# Designing a nanobody against A-type ATP synthase subunit F

The target, subunit F of the A-type ATP synthase from Haloferax volcanii: MSQEIAVIGSPDFTTGFRLAGVRKFENVPDEAKDDELDEAVTRTLEDEDVGIIVMHEDDLDHLSRNARQSVERSIEPTLVTLGGSGGASGLRDQIKRAIGIDLMDE

The starting binder, a nanobody of 125 residues: QVQLQESGGGLVQPGGSLRLSCAASGFTFSSYIMSWVRQAPGEGREWVSYIGAGGGDTYYADSVKGRFTIARDNVKNTLYLLMDSLKSDDTAVYYCARFNLARLLRGAGIPFDVWGQGTQVTVSS

In silico complex, binder last:
């Protein structure tokens, strides 16, 4: 528990992670991403409790070059990008794939 | 010590009902997705159901949908599986499993990092 997961993105994206008990969020609505996403990423990179940053893959395009390089190069916290439609459905789809397919193929 | 301990299995007739419990200890139970997984004799493991950390997001395998209900009590740190309309195909060892989101995100294969010992459910006339 010394390394937490932080989720950065629109409320539609971040809300989907509450089902997994994530407690660290940076909510940036779509219309504010060009203006606010850099600072959200920077705050999260400086949070010593965070070990994983989760962002939608399309949100990287809203970052300045410097912020994007910083988050992509970071070892701790490490960036994980997710794609797909809407916040909760993307995570649920990944959970379903990991559980259903992988258990049978063991 | 992180532990999961199942109970409530037994022998039951087809059409019967059973309630499984899973006592969790050694971790913050309310912070984790929890799951039931079963293994029939001579077969691989089959995922049955999972429930979100807050208890509101429930999901079921098609084979049990409408007959089984997953629930949790975050005060008592206990996971439940209520099984109705049991069939012979439901005969299996039922395991309680803790979901690890970090393992899923890092691509580490199976996302369950803690398992109980299992409880036997036998559906037979």
């Amino acid at each position: 528990m010394s390394q937490e997961i932080a989720v950065i993105g629109s409320p539609d994206f971040t809300t989907g992670f509450r089902l997994a008990g994530v407690r660290k969020f940076e909510n940036v609505p779509d219309e504010a991403k060009d203006d606010e996403l850099d600072e959200a990423v920077t705050r999260t990179l400086e949070d010593e409790d965070v070990g994983i940053i989760v962002m939608h893959e399309d949100d990287l395009d809203h970052l300045s070059r410097n912020a994007r390089q910083s988050v992509e190069r970071s070892i701790e916290p490490t960036l994980v990008t997710l794609g797909g439609s809407g916040g909760a459905s993307g995570l649920r789809d990944q959970i379903k794939r990991a559980i259903g397919i992988d258990l049978m193929d063991e | 010590q992180v532990q999961l301990q199942e109970s409530g299995g037994g022998l039951v007739q087809p059409g019967g009902s059973l309630r499984l419990s899973c006592a969790a200890s050694g971790f913050t139970f309310s912070s984790y997705i929890m799951s039931w997984v079963r293994q029939a004799p001579g077969e691989g493991r089959e995922w049955v159901s999972y429930i979100g950390a807050g208890g509101g997001d429930t999901y079921y395998a098609d084979s049990v949908k409408g007959r089984f209900t997953i629930a949790r009590d975050n005060v008592k740190n206990t996971l439940y599986l209520l099984m109705d309309s049991l069939k012979s195909d439901d005969t299996a060892v039922y395991y309680c499993a803790r979901f690890n989101l970090a393992r899923l995100l890092r691509g580490a294969g199976i996302p369950f990092d803690v398992w109980g010992q299992g409880t036997q459910v036998t559906v037979s006339s």

The site is largely hydrophobic. The binder's CDR3 loop lays L101 and L105 against target strand residues I5, I52, V54 and V80, while binder W47, Y50, F99, L104, P111 and F112 gather around I95, A98 and I99 on a target helix. CDR1 and CDR2 meet target L19 and A20, and CDR2 also reaches target R92.

Numbering runs sequentially along each chain and follows no antibody scheme. All structures and effects on binding are computed, and none has been tested by experiment. Each mutant is made from, and compared with, the best design so far.

## CDR3 and the target's acidic tail

What happens to affinity when G54→S/I110→K is introduced into the binder? Predicted affinity rises, and both edits are carried forward. Binder I110 has no stable partner, whereas K110 lies against target D102 and forms a salt bridge with E106. Binder R45 and F112 also gain contact with target L103, and the F112 backbone hydrogen-bonds to D102. Position 54 stays out of contact, so a positive charge beside the acidic tail is the likelier cause, though the edits are not tested separately.

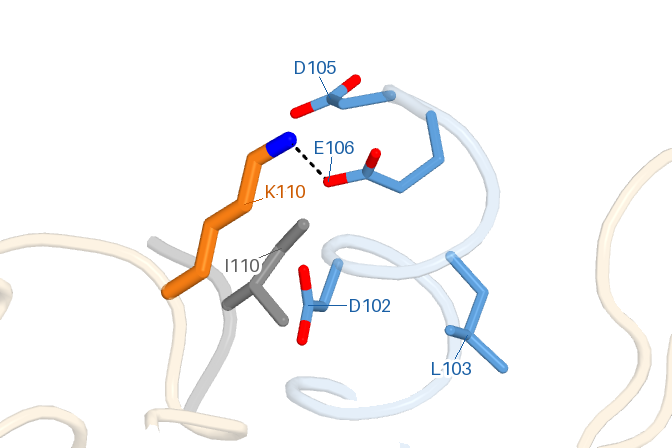
Binder I110→K, with the old side chain in gray, the new one in orange, and target D102, L103, D105 and E106 in blue. Here and below, any dashes link polar atoms that lie close in one sampled model; the text goes by what most predictions agree on, which may be fewer bonds.

Does F99→V/K110→D improve binding to the target? No, it makes predicted binding far worse. Binder F99 rests on target I95 and I99, which the shorter valine fails to reach. D110 loses the salt bridge to target E106 and only grazes D102, a like charge. Lost packing and repulsion could both contribute.

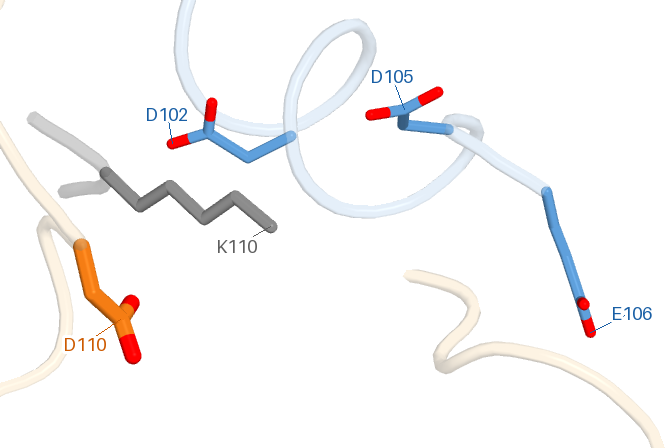
Binder K110→D beside target D102, D105 and E106.

## CDR1 near target A20

Does I33→F hurt binding? Yes, it is predicted to hurt. The ring keeps isoleucine's contact with target A20 and adds I95, but binder F99 loses target I99, and binder L105 loses target V54. The extra bulk may nudge these CDR3 side chains out of place.

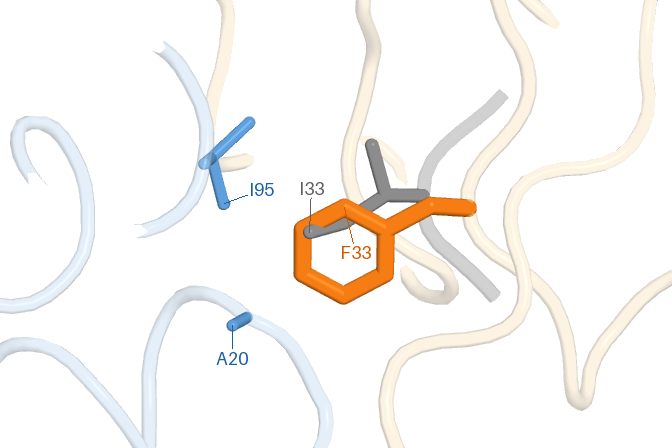
Binder I33→F with target A20 and I95.

With S31→Q, is binding tightened or loosened? Seemingly neither, in the model, so S31 stays. Serine and glutamine both just brush target A20, G21 and R23, which suggests a rim position where a longer polar side chain finds little to hold.

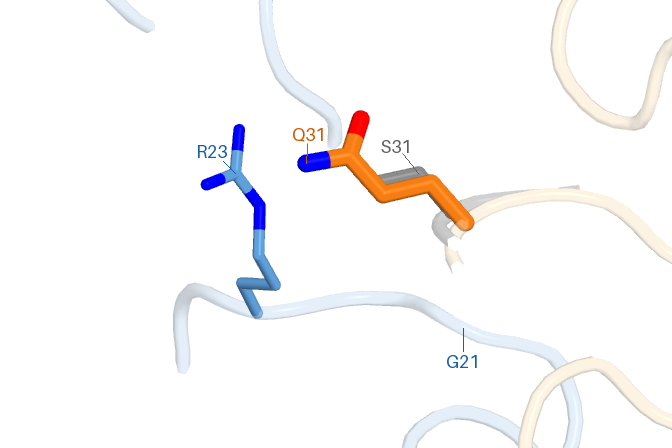
Binder S31→Q near target G21 and R23.

## CDR3 along the helix and tail

Could K110→Y weaken the interaction? Yes, it is expected to weaken it greatly. The edit removes the lysine that meets target D102 and E106, and the mutant cannot be placed reliably on the target. Losing the positive charge is a plausible cause, but there are no trustworthy new contacts to inspect.

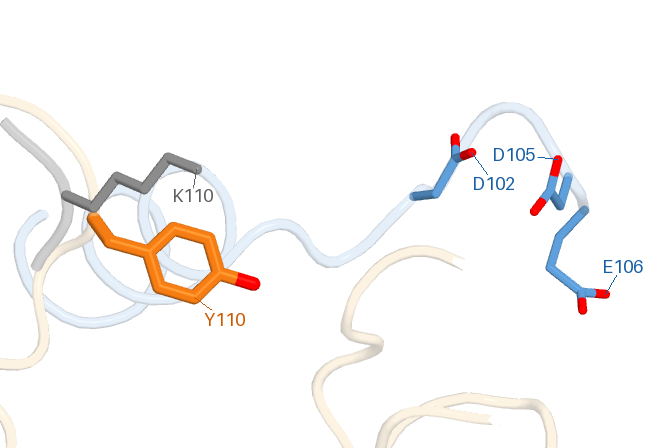
Binder K110→Y with target D102, D105 and E106.

Does L104→N/K110→H tend to improve or spoil binding? The prediction is that it spoils it badly, and no dependable bound arrangement emerges. Binder L104 normally lies along target Q94, I95 and A98, a mostly nonpolar surface that asparagine should suit poorly. Histidine is shorter than lysine and largely uncharged at neutral pH. This mutant cannot divide the blame between them.

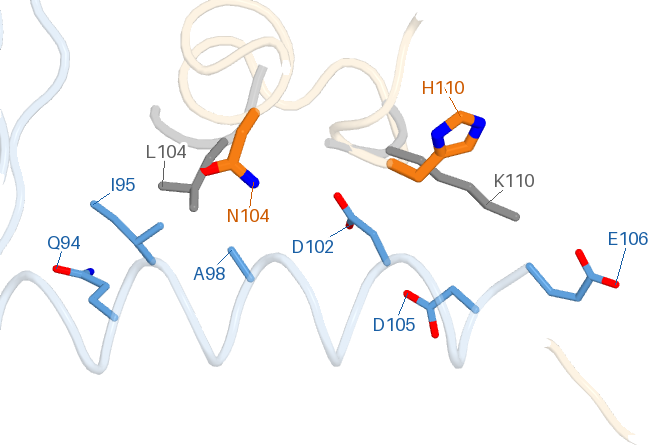
Binder L104→N/K110→H with target Q94, I95, A98, D102, D105 and E106.

## CDR2 and the helix's basic residues

What happens to affinity with D57→Y/Y59→W? Computed affinity falls. In the best design so far, binder D57 skims target L19 and binder Y59 leans on target R92. In the mutant, Y57 takes over R92 and hydrogen-bonds to it, while W59 meets target K96. Aromatic rings can suit such long basic side chains, but binder L105 again loses target V54, so gains at the edge may come at the core's expense.

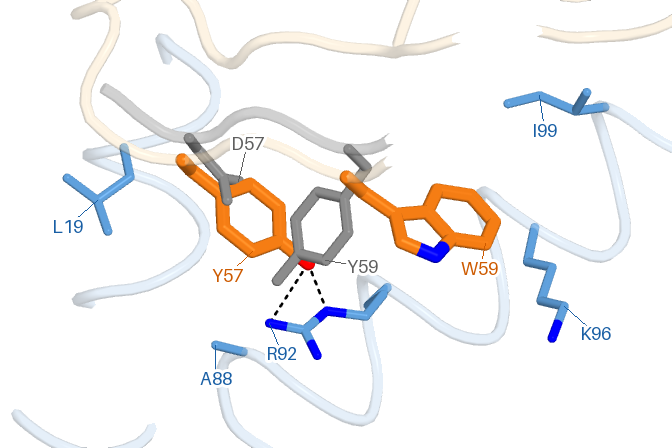
Binder D57→Y/Y59→W with target L19, A88, R92, K96 and I99.

## CDR3 across the strands and helix

Does L101→M/P111→W improve binding? No, predicted binding becomes far worse. Binder L101 ordinarily touches target I5, and binder P111 sits against target A98 and D102. Tryptophan may be too large for that seat, but the modelled complex is too uncertain to show what either new residue does.

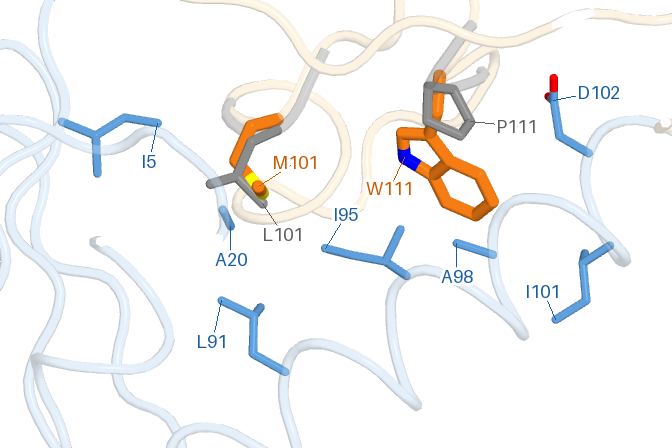
Binder L101→M/P111→W with target I5, A20, L91, I95, A98, I101 and D102.

Does R106→K/K110→D hurt binding? Yes, the model says it does. Binder K106 keeps arginine's contact with target I52 but lacks its hydrogen bond to the target G51 backbone. D110 finds no lasting partner on the acidic tail. The binder also shifts, and its V37 and R45 leave target L103. Charge reversal is again a suspect, though it is not isolated.

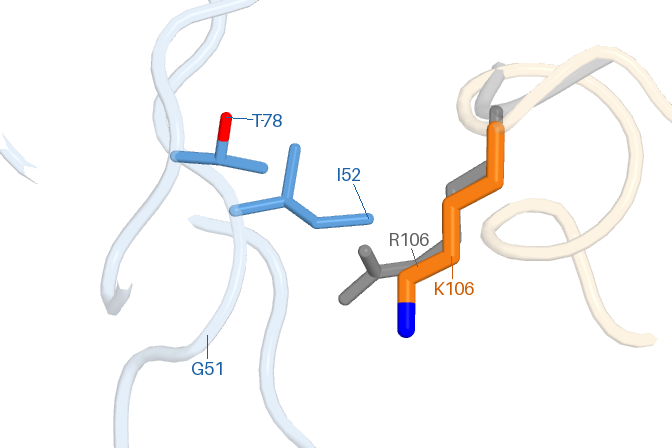
Binder R106→K with target G51, I52 and T78.

With I33→A/L105→W, is binding tightened or loosened? Greatly loosened, by the look of the prediction, which settles on no reliable placement. Alanine shortens the side chain that meets target A20, while tryptophan enlarges the one fitted against target I5, V54 and V80. A gap, crowding or both could be responsible.

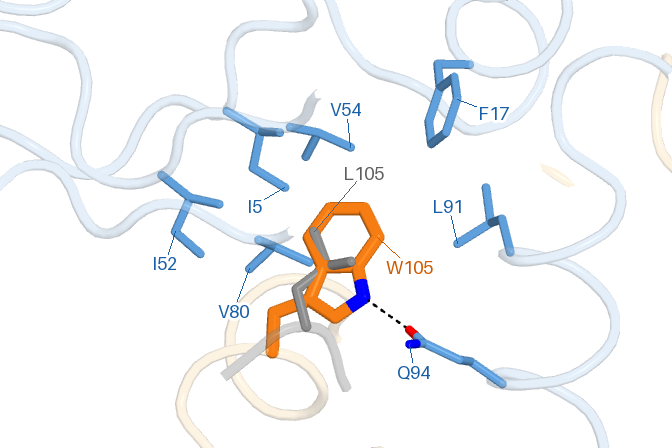
Binder L105→W with target I5, F17, I52, V54, V80, L91 and Q94.

## Binder positions 109 and 110 at the tail

Could G109→K weaken the interaction? Unlikely; it is predicted to strengthen it, and K109 joins the best design so far. Glycine makes no lasting contact, whereas lysine lightly touches target I101, D102 and D105. Binder A102 also gains contact with target I5. Such light contacts explain little, but attraction to the acidic tail could help without a fixed salt bridge.

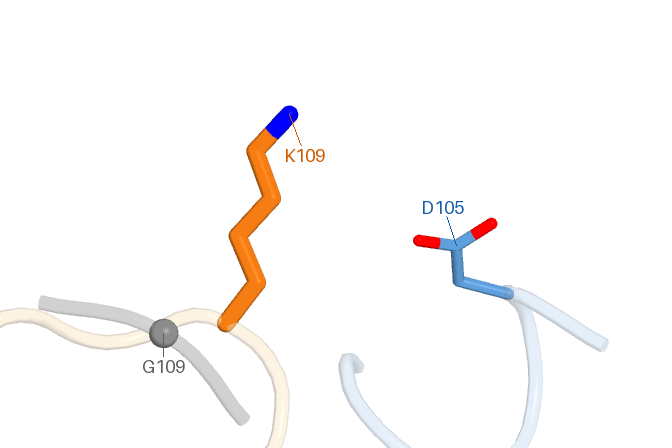
Binder G109→K near target D105.

Does K110→P tend to improve or spoil binding? It spoils predicted binding severely. With K109 present, binder K110 lies against target D102 and hydrogen-bonds to the backbone of D105. Proline keeps the D102 contact but loses the bond and the charge, and may constrain the loop. Farther away, the backbone hydrogen bond between binder A53 and target L19 disappears. A lysine next door apparently cannot stand in for K110.

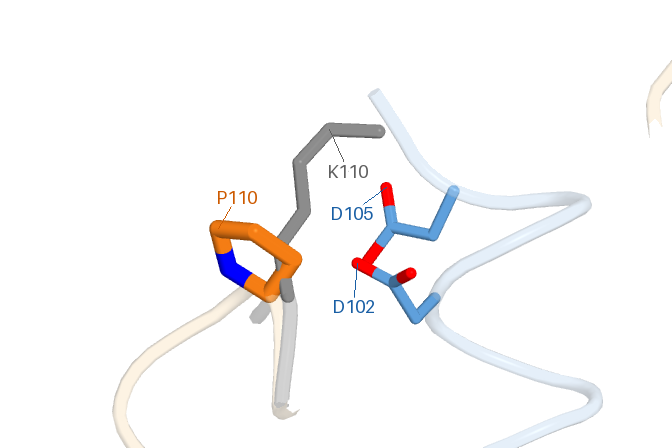
Binder K110→P with target D102 and D105.

## The leucines of the hydrophobic core

What happens to affinity when L104→I is introduced? Predicted affinity falls sharply. Leucine touches target I95 and A98, but isoleucine retains only A98. Binder V37 and R45 also lose target L103, and binder A53 loses its bond to target L19. These side chains are the same size, so shape is the probable issue: isoleucine branches closer to the backbone.

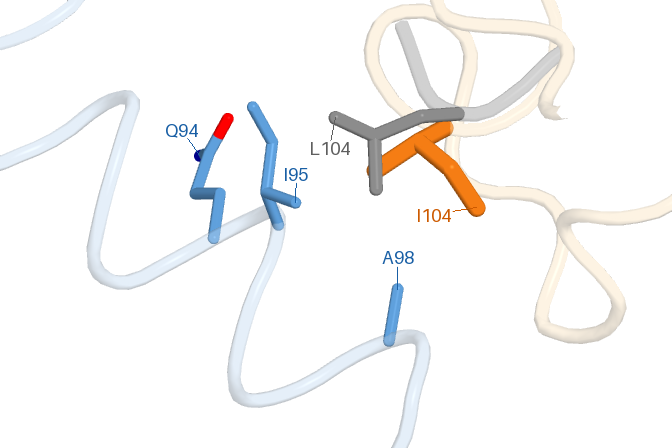
Binder L104→I with target Q94, I95 and A98.

Does L105→W alone improve binding? No, it makes modelled binding far worse. Tryptophan keeps leucine's partners, target I5, I52, V54 and V80, and adds F17, L91 and Q94, with a hydrogen bond to Q94. Yet binder I33 loses target A20, and binder V37 and R45 lose target L103. The large ring seems to win local contacts by unseating other parts of the interface.

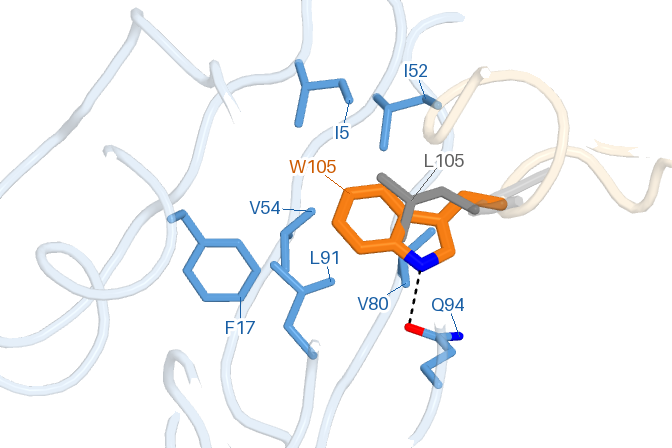
Binder L105→W among target I5, F17, I52, V54, V80, L91 and Q94.

## Binder positions 110 and 111 around target D102

Does K110→H on its own hurt binding? Yes, it is predicted to hurt a great deal. Histidine gives up lysine's contacts with target D102 and D105 and merely grazes A98. The binder shifts, and its W47 loses target I99. As with the other replacements here, the result suggests that lysine's reach and positive charge matter.

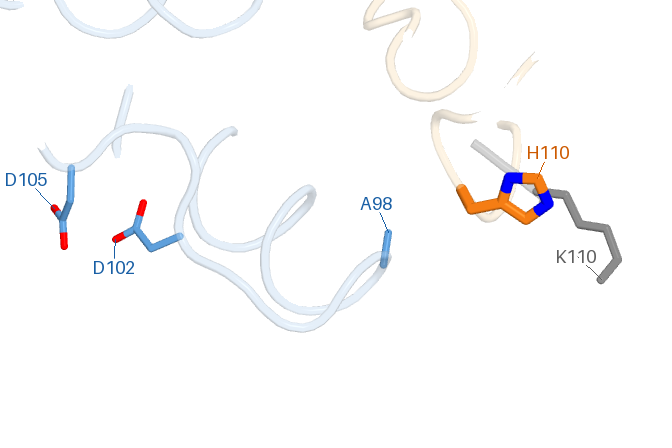
Binder K110→H with target A98, D102 and D105.

With P111→I, is binding tightened or loosened? Tightened, according to the model, and the edit is kept. Isoleucine preserves proline's contacts with target A98 and D102 and adds I99. Its backbone also hydrogen-bonds to D102, consistent with gaining the amide hydrogen that proline lacks. Nearby, binder K109 settles against target I101, although binder K110 no longer rests on D102.

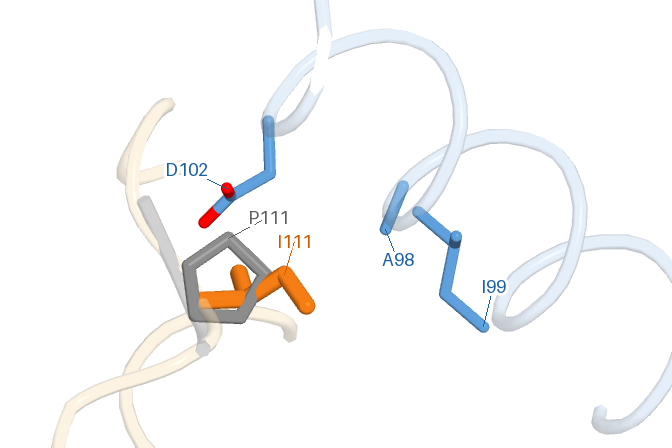
Binder P111→I with target A98, I99 and D102.

Could I111→A weaken the interaction? Yes, it is expected to, so I111 stays. Alanine keeps the backbone hydrogen bond to target D102 but loses the packing against A98, I99 and D102. Binder K110 also loses a hydrogen bond to the D102 backbone. This suggests that isoleucine's side chain contributes something beyond the backbone bond.

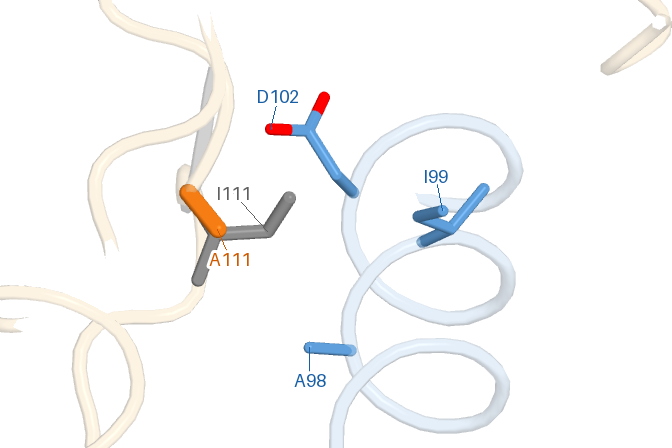
Binder I111→A with target A98, I99 and D102.

## The whole interface

The best design overall carries G54→S/G109→K/I110→K/P111→I. It is predicted to bind far better than the starting nanobody, and its interface is modelled with confidence.

Its sequence: QVQLQESGGGLVQPGGSLRLSCAASGFTFSSYIMSWVRQAPGEGREWVSYIGASGGDTYYADSVKGRFTIARDNVKNTLYLLMDSLKSDDTAVYYCARFNLARLLRGAKKIFDVWGQGTQVTVSS

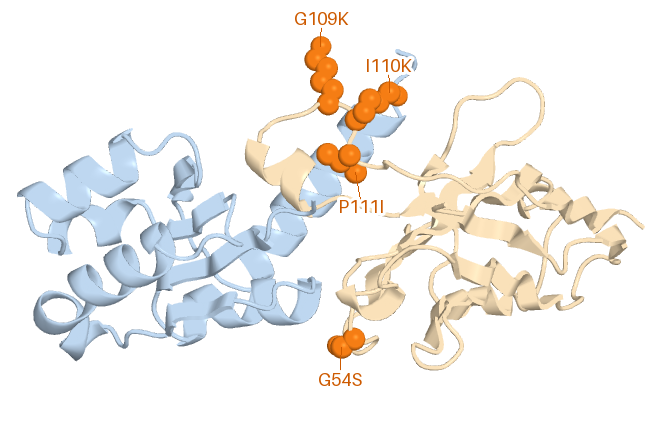
The final complex, with the target in pale blue, the binder in pale orange, and the side chains changed by G54→S/G109→K/I110→K/P111→I as orange spheres.

## What this target wants from a binder

The predictions favor a closely fitted hydrophobic core. Binder L101 and L105 cover the target's strands, with binder R106 alongside at target I52. Binder W47, Y50, F99, L104, I111 and F112 enclose the helix at target I95, A98 and I99, and binder framework residues V37, R45 and W115 hold target L103. Leucine is preferred to the alternatives tried at binder positions 104 and 105, and position 111 does best with a medium-sized hydrophobic residue whose backbone can bond to target D102.

Beside the acidic tail, the predictions favor lysine at binder positions 109 and 110. The partners of K110 vary between designs, so general charge complementarity may matter more than any particular salt bridge. Binder position 31 tolerates glutamine, and S54 has no demonstrated role of its own.

The predictions argue against replacing binder K110 with a neutral or acidic residue, trimming I111 to alanine, moving the branch point at 104, or placing large aromatics at 33, at 105, or at 57 and 59 together. New contacts at an edited position should always be weighed against those lost elsewhere.